# Fitting a helical minibinder to a DUF3368 domain

The chemical problem at this site was how to cover a leucine-rich helical surface while accommodating the histidines, glutamines and aspartate around it. Burying hydrocarbon is generally favorable, but polar groups need either water or a hydrogen-bonding partner. The target was a DUF3368 domain-containing protein from Cyanophyceae.

Target sequence: MIIVSDTSPIHNLAAINHLHLLQQLYGTVLIPEVVYRELTDLNFPVAGATEVQTFIWIQTCPVQDRILVEALSNELDIGEAEAIALAVEMKADQVLIDERRGRMVAARLNLSYTGIINLYS

Starting minibinder, 91 residues: SEEDTLEAVKEEMIEIVREAMREVYRSGGDRGLIEDALDLIDLFAMLFRAVANWLIKRARTGRERRRAERANRELMEFLAGRERELEELAQ

A model of the two together, with the target as the first chain:
Amino acid sequence: MIIVSDTSPIHNLAAINHLHLLQQLYGTVLIPEVVYRELTDLNFPVAGATEVQTFIWIQTCPVQDRILVEALSNELDIGEAEAIALAVEMKADQVLIDERRGRMVAARLNLSYTGIINLYS
Amino acid sequence: SEEDTLEAVKEEMIEIVREAMREVYRSGGDRGLIEDALDLIDLFAMLFRAVANWLIKRARTGRERRRAERANRELMEFLAGRERELEELAQ
Repeated sequence: MIIVSDTSPIHNLAAINHLHLLQQLYGTVLIPEVVYRELTDLNFPVAGATEVQTFIWIQTCPVQDRILVEALSNELDIGEAEAIALAVEMKADQVLIDERRGRMVAARLNLSYTGIINLYS
Repeated sequence: SEEDTLEAVKEEMIEIVREAMREVYRSGGDRGLIEDALDLIDLFAMLFRAVANWLIKRARTGRERRRAERANRELMEFLAGRERELEELAQ
């Protein structure tokens, strides 16, 4: 199973100390480079920063289709745009996005997705 | 097997929710803890349903399909019961 995640699913599960459930359910999780940078920004430490740097089952992948990212960025934030573009590029089975608009765009692109409610800020 | 893993995650999710319920009761029904538990239930329902449905579509045998369907039904019934319980406490 090939799974791509946006920032919020990683952050939210890490904040409640249950990020290991993603490994159990999905095995390896892919994140785009922008999501890695958002989680590891030293000026704004957040839950998930250590995990994405140390967990081998979370793998950071560059998105090559920058035209698709730009097109998606007209509707979505950059994290969501890169997550969907990476999922298309990798032919992912699911994309984890917690915002309704991102899920609707993923559905239009014939991608499976799972919404995660933001439990903490 | 994938079905063995799904069943193990189901049992772990059940225990996590049970602990959240115990914390709500120990607090005397704290509103913040009730909302946290409801959010947790929503999260687990979405994740588990997505994986269970993916496994059902990929099942090679009727037994594999029925195992994934049963695990999903059991967790959804458990979560729905806890949701009703929390909603009653919030009234």

All structures and binding changes were computed, with none measured in the lab.

On binder helix 1, V9, E12 and I16 met the target between H18 and L25. On helix 2, L43, F44, L47 and V51 covered target leucines and Y26, while M46, A50 and W54 reached target I117, Q94 and M1, respectively. Each mutant was built on and compared with the baseline, meaning the best design so far.

## W54H

With W54H, predicted affinity was conserved. Histidine rested against target M1 as tryptophan had, suggesting that this contact did not need the larger ring. The starting design stayed the baseline.

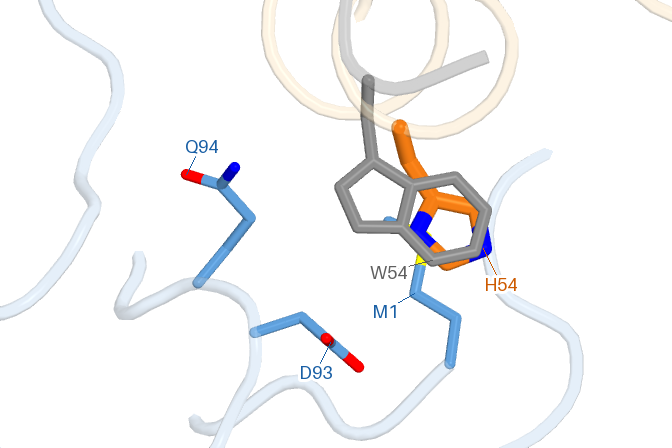
W54H near target M1, D93 and Q94, with the old side chain gray, the new one orange and target residues blue. In every panel, a dashed line is a polar contact in that particular model; the text goes by what most predictions agree on, which may be fewer bonds.

## L43F and W54L

L43F with W54L made the modelled binder less sticky. The original residues had touched target L13 and M1, respectively. The mutant could not be placed reliably, so neither mutation could be singled out.

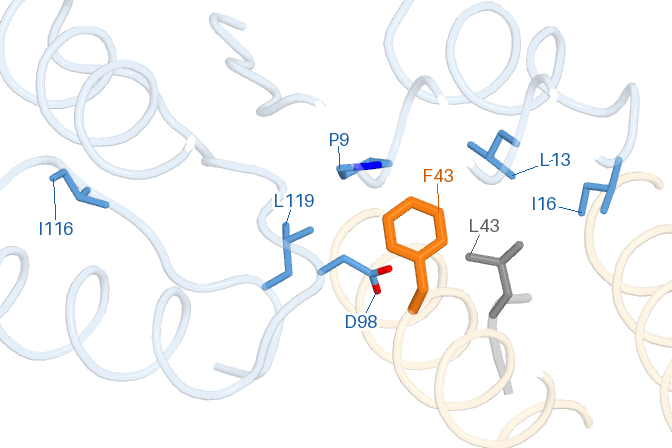
L43F near target P9, L13 and I16.

## E12K and D42S

Under E12K and D42S, the predicted interface became neither stronger nor weaker. Lysine gave up the hydrogen bond to target H20 and only grazed L21, while position 42 stayed out of contact. Binder L47 gained packing against target L13, perhaps compensating.

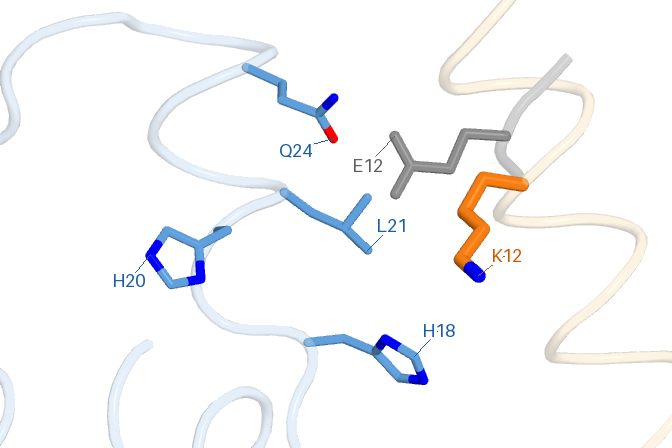
E12K beside target H18, H20 and L21.

## V9R

For predicted binding, V9R was neutral. Arginine kept valine's contacts with target Q24 and L25 and added a hydrogen bond to Q24. Binder M46 and L47 picked up target P9 and L13, but binder V51 lost Y26, so the changes may have cancelled.

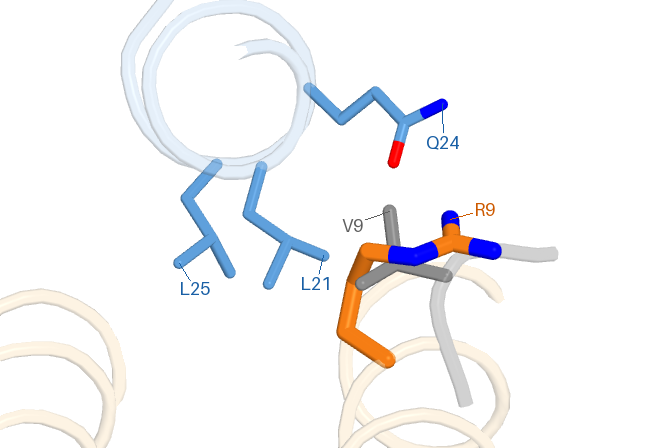
V9R beside target L21, Q24 and L25.

## M46K and W54Y

Swapped into the baseline, M46K and W54Y left computed binding about the same. Position 46 traded target I117 for L119. Tyrosine kept target M1 and hydrogen-bonded to D93, though an exposed bond often gains little over bonding to water.

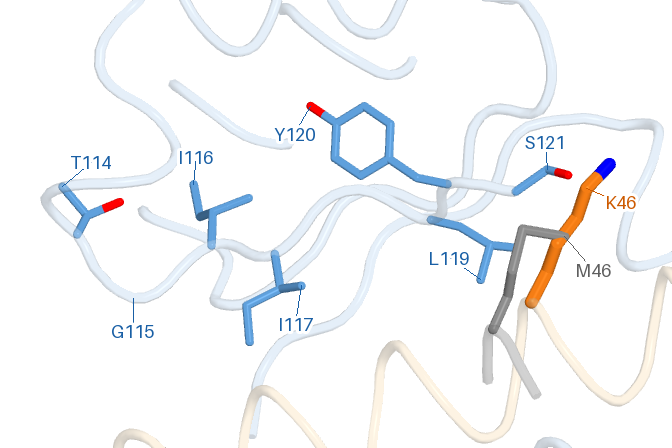
M46K near target I117 and L119.

## D36E

D36E preserved the expected affinity. Neither acid at this helix 2 position held a steady target contact, so the extra methylene probably had nothing to act on.

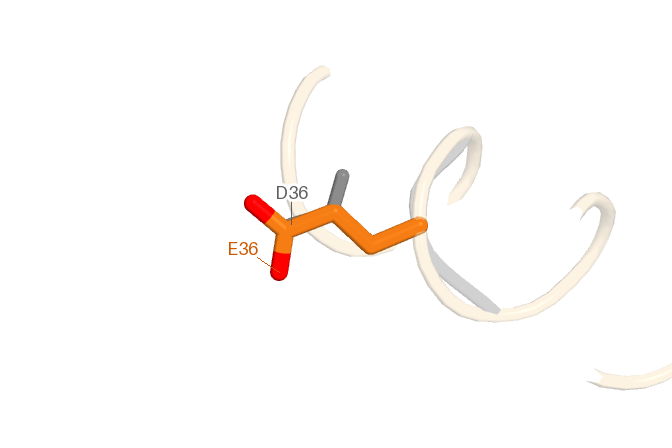
D36E, with the old binder laid onto the new pose and no target residue close enough to draw.

## W54N

W54N rendered the binder no more or less sticky in the prediction. Even a small amide stayed against target M1, again suggesting a tolerant position. Elsewhere, binder M13 gained contact with target L21.

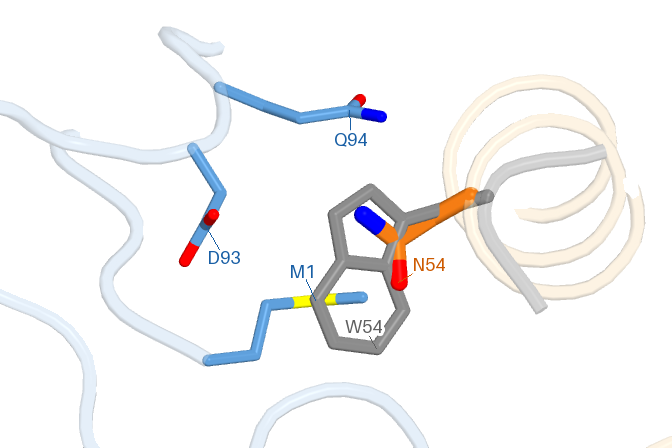
W54N near target M1, D93 and Q94.

## A50Y and V51W

With A50Y and V51W, the modelled interface weakened. Alanine had packed against target Q94, with a backbone hydrogen bond, and valine against L25 and Y26. Adjacent aromatics may have crowded this stretch, but no dependable structure emerged to show it.

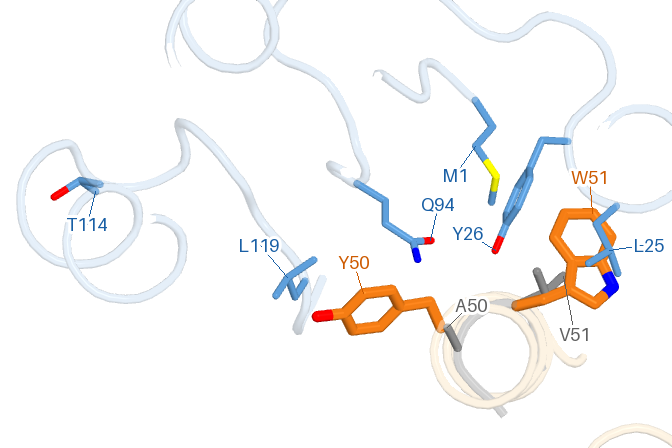
A50Y and V51W near target L25, Y26 and Q94.

## D39L and L43K

Together, D39L and L43K were detrimental to predicted binding, and the binder's placement became uncertain. D39 had no regular partner, whereas L43 had covered target L13. Putting a charge against that leucine was the likelier cost, though it was not tested alone.

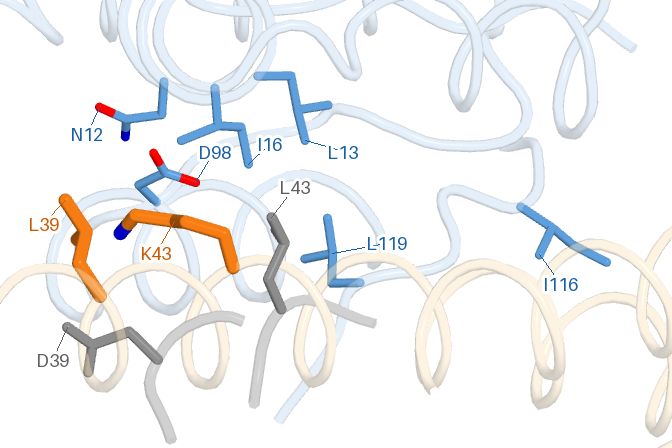
L43K and D39L near target N12, L13 and I16.

## L40V and L47R

L40V plus L47R severely impaired computed binding. L40 had only brushed target I16, but L47 had nestled against L22 and Y26. Burying arginine's charge there was a plausible cause, although the paired mutations and an unresolved pose left this an inference.

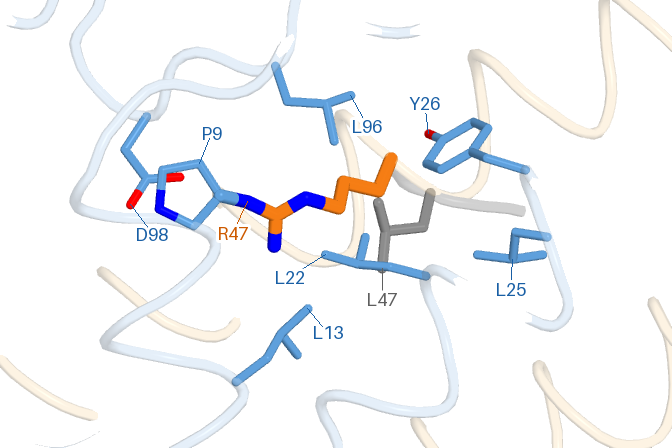
L47R among target L13, L22, Y26 and L96.

## V9F

V9F compromised predicted affinity and gave no trustworthy complex. Valine and arginine had both fitted against target Q24 and L25, so size alone seemed an unlikely cause. A rigid ring may have been unable to bend aside as arginine could.

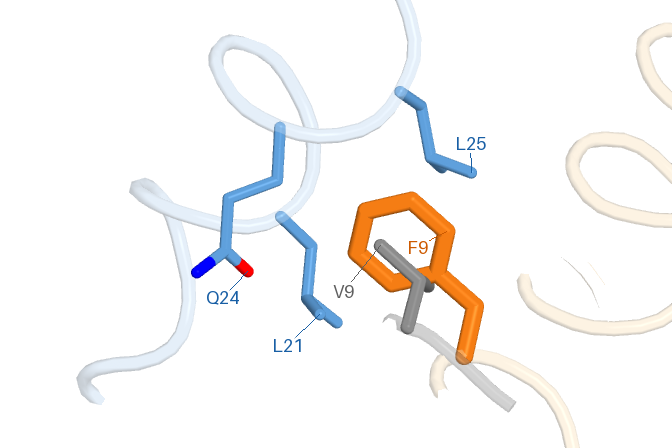
V9F beside target L21, Q24 and L25.

## I16G and L47Y

I16G with L47Y left the modelled binder far less sticky, with no settled orientation. Glycine removed the side chain that had met target H18, and it also tends to destabilize helices. Tyrosine may have been too bulky or polar for leucine's place against target L22 and Y26.

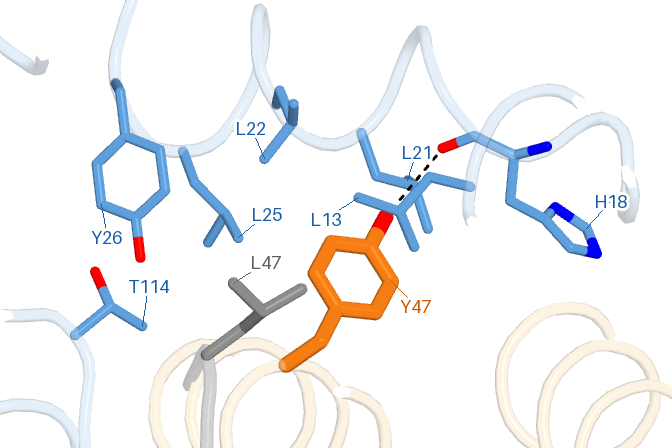
L47Y among target L13, L22, L25 and Y26.

## M13W and M46H

Under M13W and M46H, the predicted interface grew weaker. The flexible methionines had skimmed target L25 and packed against I117, respectively. Stiffer rings might have fitted less easily, but the geometry was too uncertain to explain the loss.

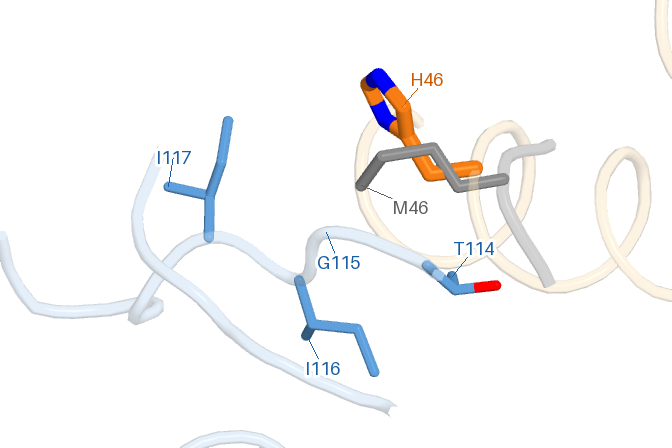
M46H beside target T114 through I117.

## D39N and W54H

D39N with W54H was neutral for computed binding. Position 39 still lacked a steady partner, and histidine again met target M1. As with W54H alone, the starting design remained the baseline.

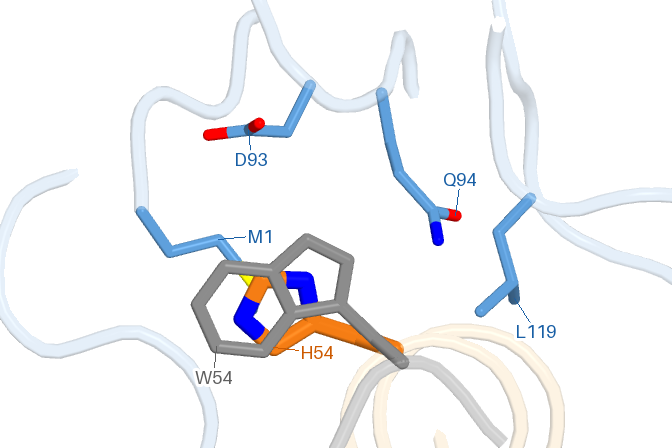
W54H near target M1, D93, Q94 and L119.

## V51K

V51K greatly boosted predicted binding. Lysine retained valine's contacts with target L25 and Y26, reached M1 and hydrogen-bonded to the L25 backbone. Its methylenes probably supplied the packing while its amine satisfied a carbonyl near the end of the target helix.

The binder also shifted, with L47 meeting target L13 and W54 hydrogen-bonding to target D93, so the benefit may have been spread across the interface. This mutant became the baseline.

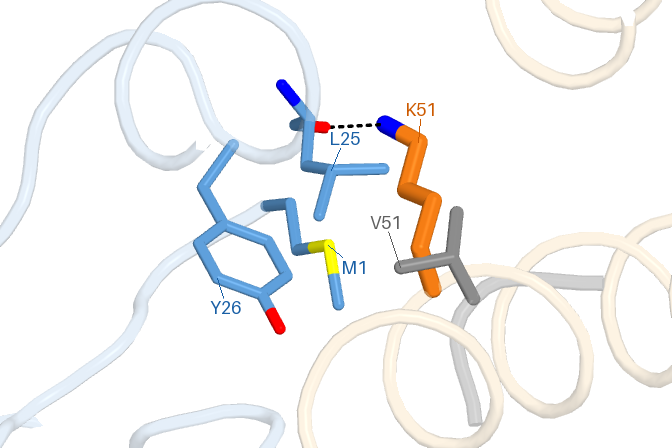
V51K beside target M1, L25 and Y26.

## L43F and E83G

Introducing L43F and E83G conserved the expected affinity. Phenylalanine covered target P9 and L13, as leucine did in this baseline. Glycine gave up a helix 3 contact with target Y120, and binder A50 lost its backbone hydrogen bond to Q94, suggesting that neither interaction was essential. The pair was not carried forward.

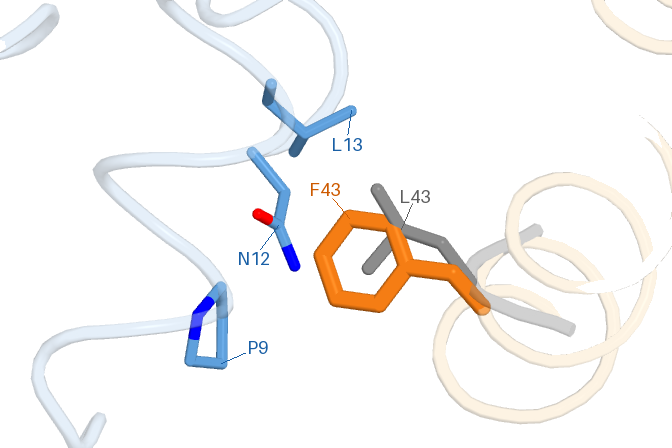
L43F beside target P9, N12 and L13.

## I16V and A50I

I16V with A50I made the binder stickier in the prediction. Valine kept target H18, which binder E12 now also touched. Position 50 exchanged target T114 and the backbone hydrogen bond to Q94 for packing against Y26 and Q94, while binder W54 lost its bond to D93.

Extra nonpolar burial by isoleucine may have outweighed those losses, though neither mutation was isolated. Both entered the baseline.

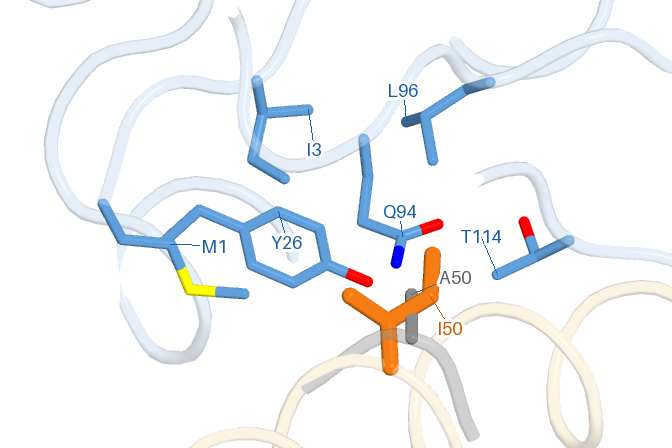
A50I near target Y26, Q94 and T114.

## E12S and I50M

With E12S and I50M, the computed interface became weaker. Serine lost target H18 and H20 and barely reached L21. Methionine kept target Q94 but traded Y26 for L96. Binder K51 gained a backbone hydrogen bond to Y26, yet binder M13 and L47 lost target L21 and L22. Looser packing from either mutation could have been responsible, and the baseline stood.

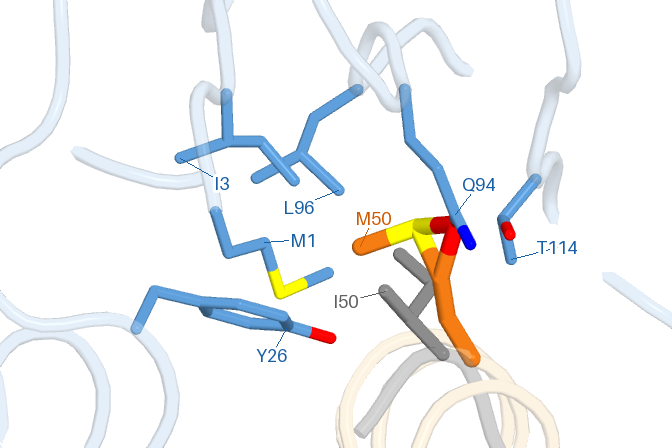
I50M near target Y26, Q94 and L96.

## What this target wants from a binder

The best design carried I16V, A50I and V51K, and its predicted binding was far better than the start's.

Final sequence: SEEDTLEAVKEEMIEVVREAMREVYRSGGDRGLIEDALDLIDLFAMLFRIKANWLIKRARTGRERRRAERANRELMEFLAGRERELEELAQ

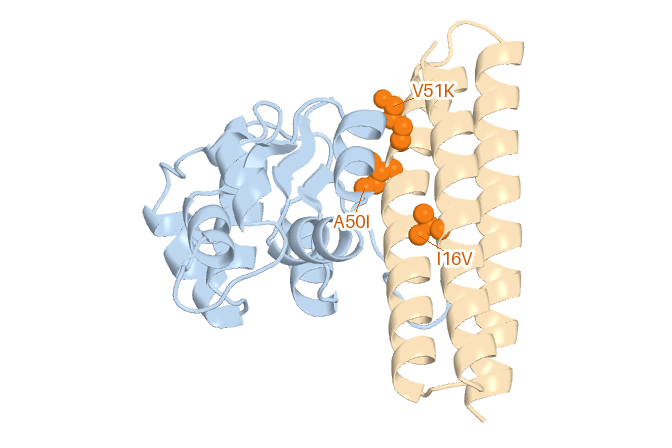
The final complex, with the target pale blue, the binder pale orange and the side chains changed by I16V, A50I and V51K as orange spheres.

The predictions favored a nonpolar center on binder helix 2: leucine at 47 against target L13, L22, Y26 and L96, F44 against L21, and leucine at 43 against P9 and L13. Phenylalanine at 43 was tolerated in only one of its two settings. The clearest single gain came from lysine at 51, which combined packing with a hydrogen bond to the target backbone. Isoleucine at 50 and valine at 16 were favored as a pair.

Around that center, the favored binder kept V9 against target Q24 and L25 and E12 against H20, while position 54 accepted histidine, asparagine or tyrosine in the starting background. Added hydrogen bonds did not reliably help. The predictions argued against phenylalanine at 9 and, on the evidence of paired mutations only, against lysine at 43, aromatics at both 50 and 51, rings at both 13 and 46, and especially arginine or tyrosine at 47.